Nanobody edits against PqqD

The target is coenzyme PQQ synthesis protein D (PqqD) from Bacillaceae.

Target sequence: MAMGALANQYVTQAAGNVVSQMGSEKVMFNTARGKYYNLGETGGEIWDIMAGPVQIKDIVARLQETYNVSESECRYQVEVFLEMMRKEELIVLGE

Starting nanobody, numbered sequentially along the chain: QVQLVESGGGLVQSGDSLRLSCTASGRTSVIFKMGWYRQAPGKRRELVADIYTNGRTKYADSVKGRFTISRDNTKDTVYLQMNSLKPEDTAVYYCNAKLFLTNESYWGKGTQVTVSS

Here is the predicted structure of the unmutated complex.
């Protein structure tokens, strides 16, 4: 799925994951599939933002407040990260 | 890809100062923090200092008050000012850069710092 066309789409955390903070990074375990995911430091921040439904454009805006990256680079990297999460069924997309 | 080049290492006496520098090139626009790690012979590589693109810093307890990490606003260069050096600071010092939203990090080849008593 091309996430760039879906900036107004909502995303939220899927259920069924156990998350641990390891220093500045988050590590996640999906209980149904028995898989571990290292979200890293900045991926862990996106995870927290998705605790409730949030538009993808607002994720990008939030990250730009913290990190010195251009909107287009931030959006691209967020879309790549979210596509991986979607393929692994770790997020829920909405309207 | 990111390439990192360190400089500034050398042989000094206890109590001396050194300044290390590290310059990043390549896909530098997605770096969110850079830092210094060190590895003494027979030991694991350990964090010395990190600096984030917003200016936030973190230090290992063993270097607080003696080392200062800083960043050049106009270039992808970070510095480590090392004051009051001790023999236990002897190590190869590695520059590290971490990329936004990936688990990728890049390392330099390292620069030797040797502190004699």

All structures and effects here come from computation, and none has been measured.

The first candidate carries Y52K and N103H, and the model suggests that they leave affinity lower than before. In the starting design, Tyr52 of CDR2 packs against and hydrogen-bonds to the target's Glu41, while Asn103 of CDR3 bonds to the backbone of the target's Asn38. The variant has no reliable pose, so we cannot see which edit matters.

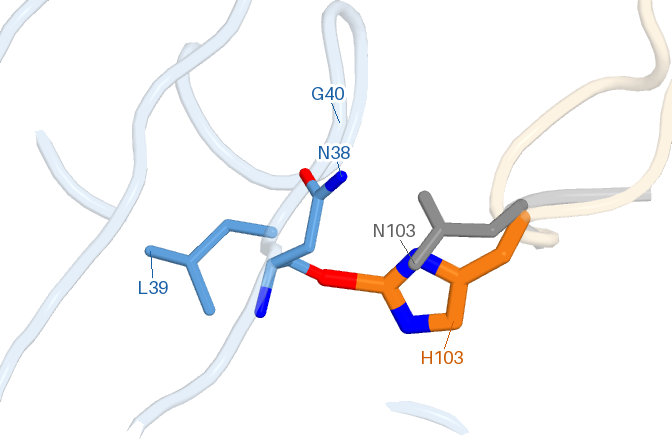
N103H beside target Asn38, Leu39 and Gly40, with the old side chain gray, the new one orange and the target's residues blue. In every panel, a dashed line is a polar contact in that particular model; a bond that most other predictions lack is treated as absent in the text.

For S29G, R56G and L101F, the predicted change in binding is a large decrease. Ser29 in CDR1 had a hydrogen bond to the target's Glu73, and Arg56 had no steady partner. Leu101 nestles among the target's helical residues Thr42, Ile46, Gln77, Val78 and Phe81, with its backbone bonded to Thr42. Phenylalanine may fit that site badly, but the pose is uncertain and the glycines could also contribute.

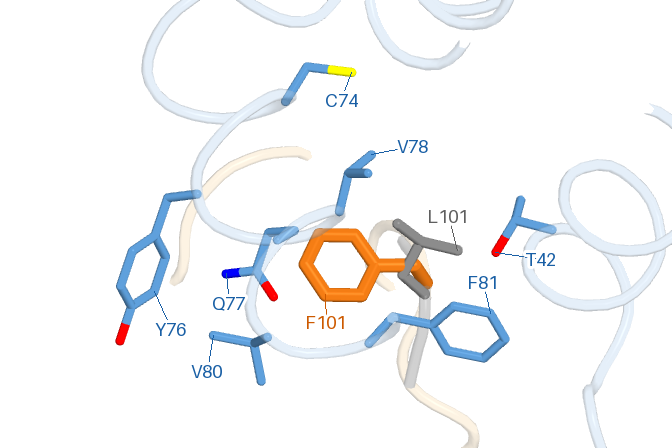
L101F, laid onto the earlier pose, with target Thr42, Gln77, Val78 and Phe81.

Next come S29H and T102R, a probable impairment of binding. They replace the hydroxyl that bonds to the target's Glu73 and a threonine that only grazes its Gln77. Both new side chains are bulkier, though without a dependable pose crowding is just a guess.

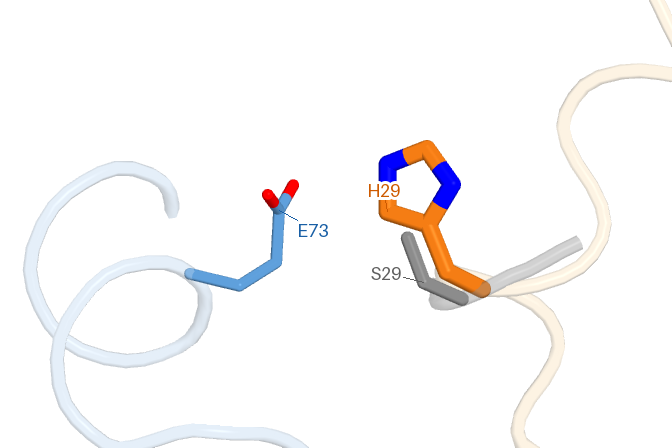
S29H beside target Glu73.

With F32Y and N103T, predicted binding goes up. In CDR1, Tyr32 keeps the phenylalanine's packing against the target's Glu41, Thr42 and Tyr67, and its hydroxyl adds a hydrogen bond to Glu41, a natural match for a carboxylate. Thr103 trades the bond to the Asn38 backbone for packing on that residue, and the binder's Asn54 gains a bond to the backbone of the target's Thr66. Both edits go forward in the new incumbent.

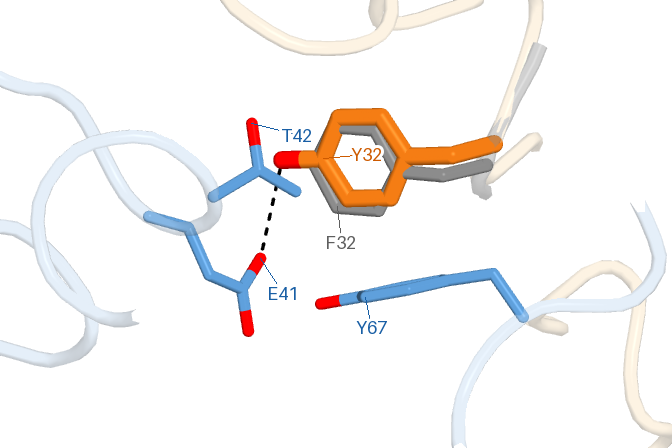
F32Y against target Glu41, Thr42 and Tyr67.

Carrying Y52K and T53R, the nanobody is predicted to be a weaker binder than the incumbent. Lys52 forms a salt bridge with the target's Glu41, but the tyrosine's packing and hydrogen bond are gone. Arg53, much like the threonine, only brushes the target's loop at Tyr67 and Asn68, now reaching Val69 too. Charge pairing seems a poor substitute for the ring.

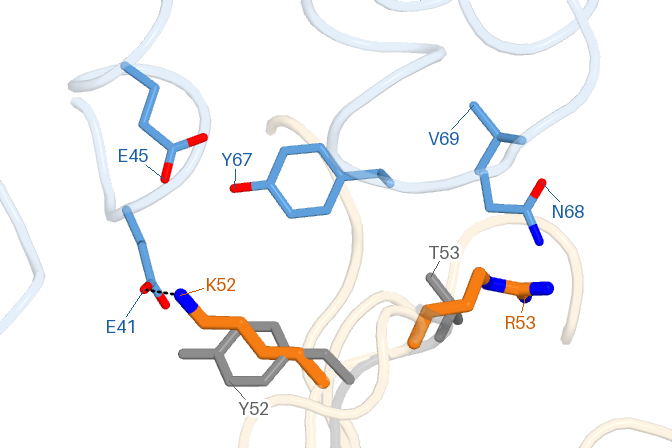
Y52K and T53R near target Glu41, Tyr67, Asn68 and Val69.

When binding is modelled for S29T, Y52T and T102F, the result is a large loss relative to the incumbent. Ser29 and Thr102 were only lightly touching the target's Glu73 and Thr42, respectively, so Tyr52 is the one substantial contact removed. Threonine is probably too short to replace it, although no trustworthy pose emerges to check.

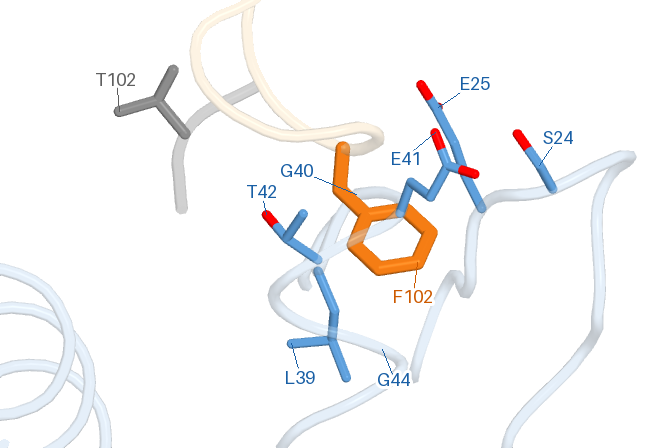
T102F, laid onto the earlier pose, near target Leu39, Gly40, Glu41 and Thr42.

The model suggests that Y32R, Y52L and F100V leave affinity far lower than before. Both tyrosines that bond to the target's Glu41 go, along with the CDR3 phenylalanine lying against its Thr42, Leu63, Tyr67, Cys74 and Gln77. The variant cannot be placed with confidence, and losing three rings at once may simply remove too much packing.

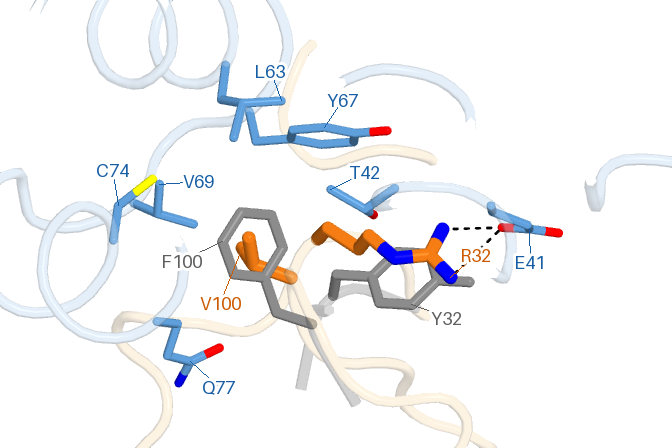
F100V and Y32R among target Glu41, Thr42, Tyr67, Cys74 and Gln77.

For T53V and L101S, the computed change in binding is a steep decrease. Thr53 had little contact to lose, whereas Leu101 occupied a largely hydrophobic site. The pose is unresolved, but a small polar serine would presumably leave the target's Ile46, Val78 and Phe81 uncovered.

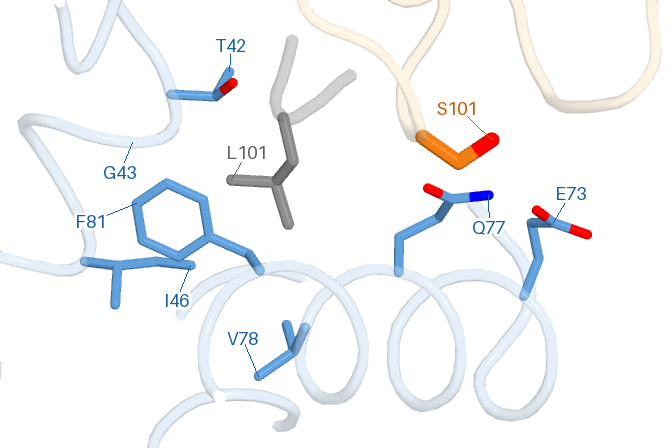
L101S, laid onto the earlier pose, with target Thr42, Ile46, Val78 and Phe81.

N54H with K58Y is predicted to be a wash. In CDR2, His54 preserves the hydrogen bond to the backbone of the target's Thr66, as either side chain can serve as a donor. Tyr58 gives up only a glancing contact with the target's Ser24. The incumbent stays.

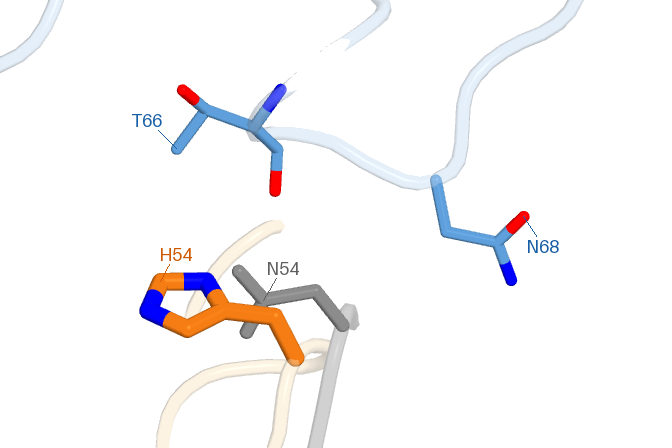
N54H beside target Thr66 and Asn68.

With R27N and Y32F, expected binding goes down. Asn27 loses the arginine's faint contact with the target's Gln77. Phe32 packs on the same residues as the tyrosine but cannot hydrogen-bond to Glu41. That supports a role for the hydroxyl, though neither this candidate nor the one that introduced it changes position 32 alone.

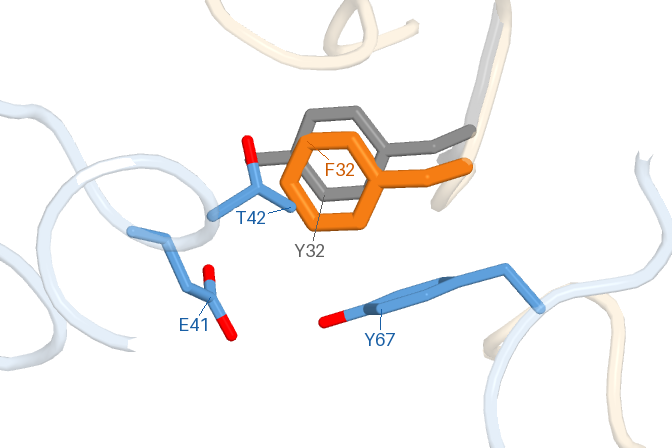
Y32F against target Glu41, Thr42 and Tyr67.

Carrying K58P and T103V, the nanobody is predicted to bind about as well as the incumbent. Pro58 has no steady contact, and Val103 packs on the target's Asn38 as the similarly shaped threonine did. The hydroxyl at 103 looks dispensable, and neither edit is kept.

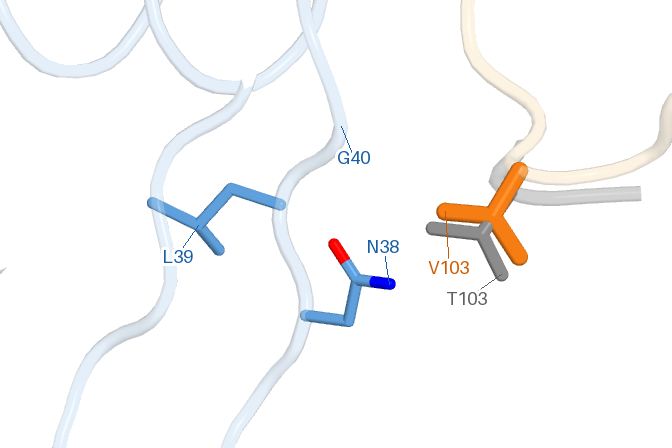
T103V beside target Asn38, Leu39 and Gly40.

Modelling the K33D, T53N and L101M variant gives a large loss of binding relative to the incumbent. Lys33 formed a salt bridge with the target's Glu41, and aspartate would put like charges together. Methionine also replaces the branched Leu101 with a more flexible chain, while Thr53 was barely engaged. With no credible pose, these effects cannot be separated.

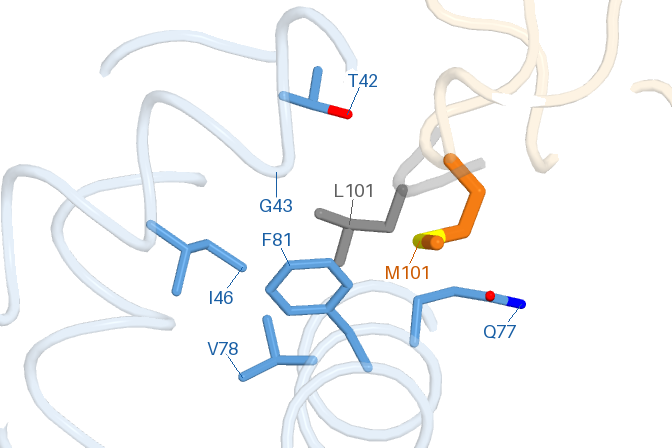
L101M, laid onto the earlier pose, with target Thr42, Ile46, Val78 and Phe81.

The model suggests that N54H and T103H leave affinity lower than before. His54 again bonds to the backbone of the target's Thr66, and His103 both packs on and hydrogen-bonds to its Asn38, so the contacts do not explain the drop. Since N54H was tolerated earlier, His103 is the likelier cause.

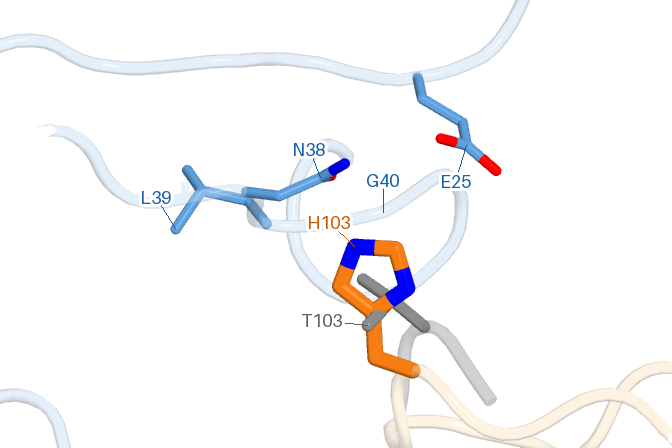
T103H near target Glu25, Asn38, Leu39 and Gly40.

For V30I and T53N, the predicted change in binding is an increase. In CDR1, the longer Ile30 keeps the valine's contact with the target's Glu73 and reaches Gln77 as well. Asn53 packs on the target's Asn68 and hydrogen-bonds to its backbone, engaging a loop that threonine only skimmed. Both join the incumbent, and the earlier loss involving T53N now looks more attributable to its companion edits.

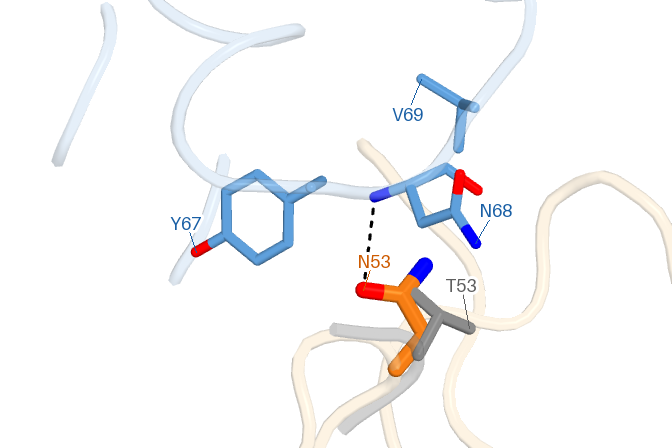
T53N beside target Tyr67, Asn68 and Val69.

K58N, F100L and T102E together are a probable improvement in binding, and a large one. Position 58 has no steady contact before or after. Leu100 retains packing on the target's Thr42 and Cys74, gives up Leu63 and Tyr67, and bonds to Gln77 through its backbone. Glu102, replacing a marginal contact with Thr42, also hydrogen-bonds to Gln77. The smaller leucine may let CDR3 settle against that helix, though the credit cannot be divided. All three edits go forward.

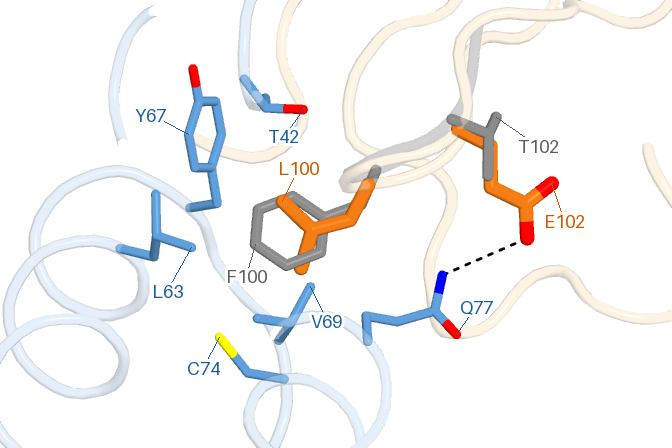
F100L and T102E among target Thr42, Tyr67, Cys74 and Gln77.

With Y52M and L100M, predicted binding falls sharply. Met52 still touches the target's Tyr67 but loses Glu41 altogether. Met100 adds packing on Tyr67 and Val69, yet both its backbone bond and Glu102's bond to Gln77 disappear. The binder's Asn53 shifts its bond from the backbone of Asn68 to that of Tyr67. The extra packing apparently cannot make up for the lost polar contacts.

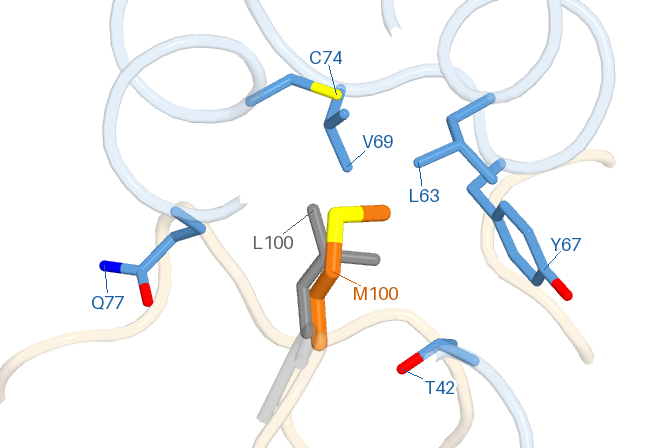
L100M among target Thr42, Tyr67, Val69, Cys74 and Gln77.

Carrying Y52R and N53M, the nanobody is predicted to be a much weaker binder than the incumbent. Arg52 makes a salt bridge with the target's Glu41 but loses the ring's packing on Glu41 and Tyr67. Met53 keeps Tyr67 but, having no amide side chain, loses the bond to the Asn68 backbone. The whole pose changes too, so the effect may be more than local.

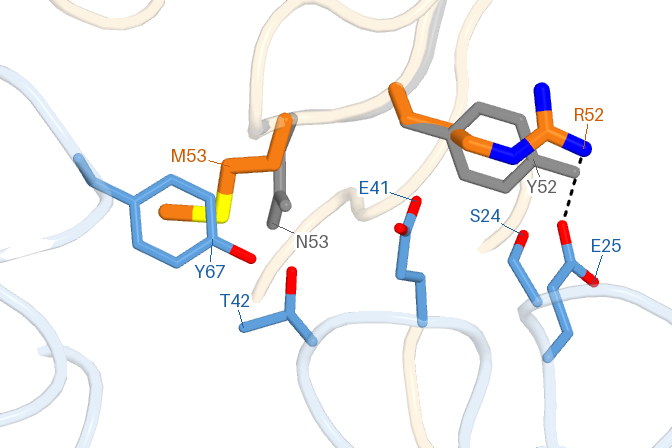
N53M and Y52R, with the old binder laid onto the new pose, near target Glu41, Thr42 and Tyr67.

The best design overall carries V30I, F32Y, T53N, K58N, F100L, T102E and N103T. It has a confidently modelled interface and is predicted to bind far better than the start.

Final sequence: QVQLVESGGGLVQSGDSLRLSCTASGRTSIIYKMGWYRQAPGKRRELVADIYNNGRTNYADSVKGRFTISRDNTKDTVYLQMNSLKPEDTAVYYCNAKLLLETESYWGKGTQVTVSS

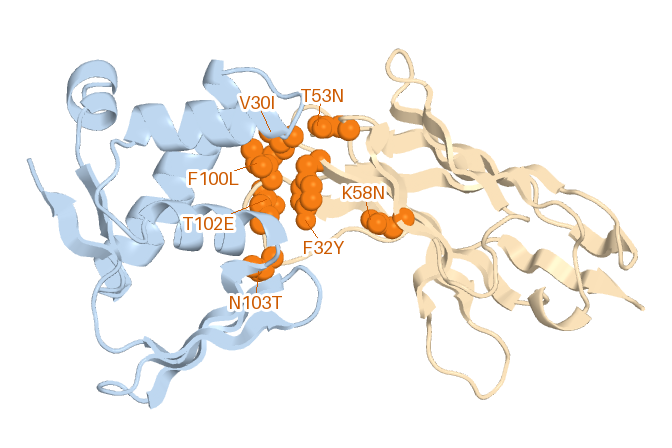
The final complex, with the target pale blue, the binder pale orange and the side chains that differ from the start as orange spheres.

The predictions favor a binder that surrounds the target's Glu41, with Tyr32 and Tyr52 supplying rings and hydrogen bonds, and Lys33 and, in the final model, Arg56 supplying salt bridges. They favor leucine at 101 for the site formed by the target's Thr42, Ile46, Val78 and Phe81, and Leu100 with Glu102 to engage its Gln77. In CDR1, Ile30 also packs on Gln77 and Ser29 bonds to Glu73. Hydrogen-bonding side chains at 53 and 54 suit the target's backbone at Asn68 and Thr66. Position 103 appears to prefer a compact residue against the Asn38–Leu39 strand, while position 58 is permissive.

The predictions argue against replacing Tyr52, even with a positive charge, against swapping Leu101 for an aromatic, polar or more flexible residue, and against an acid at 33 or histidine at 103. Each of these was tried only alongside other edits, so the warnings are inferences, strongest at 52 and 101, where several different substitutions point the same way.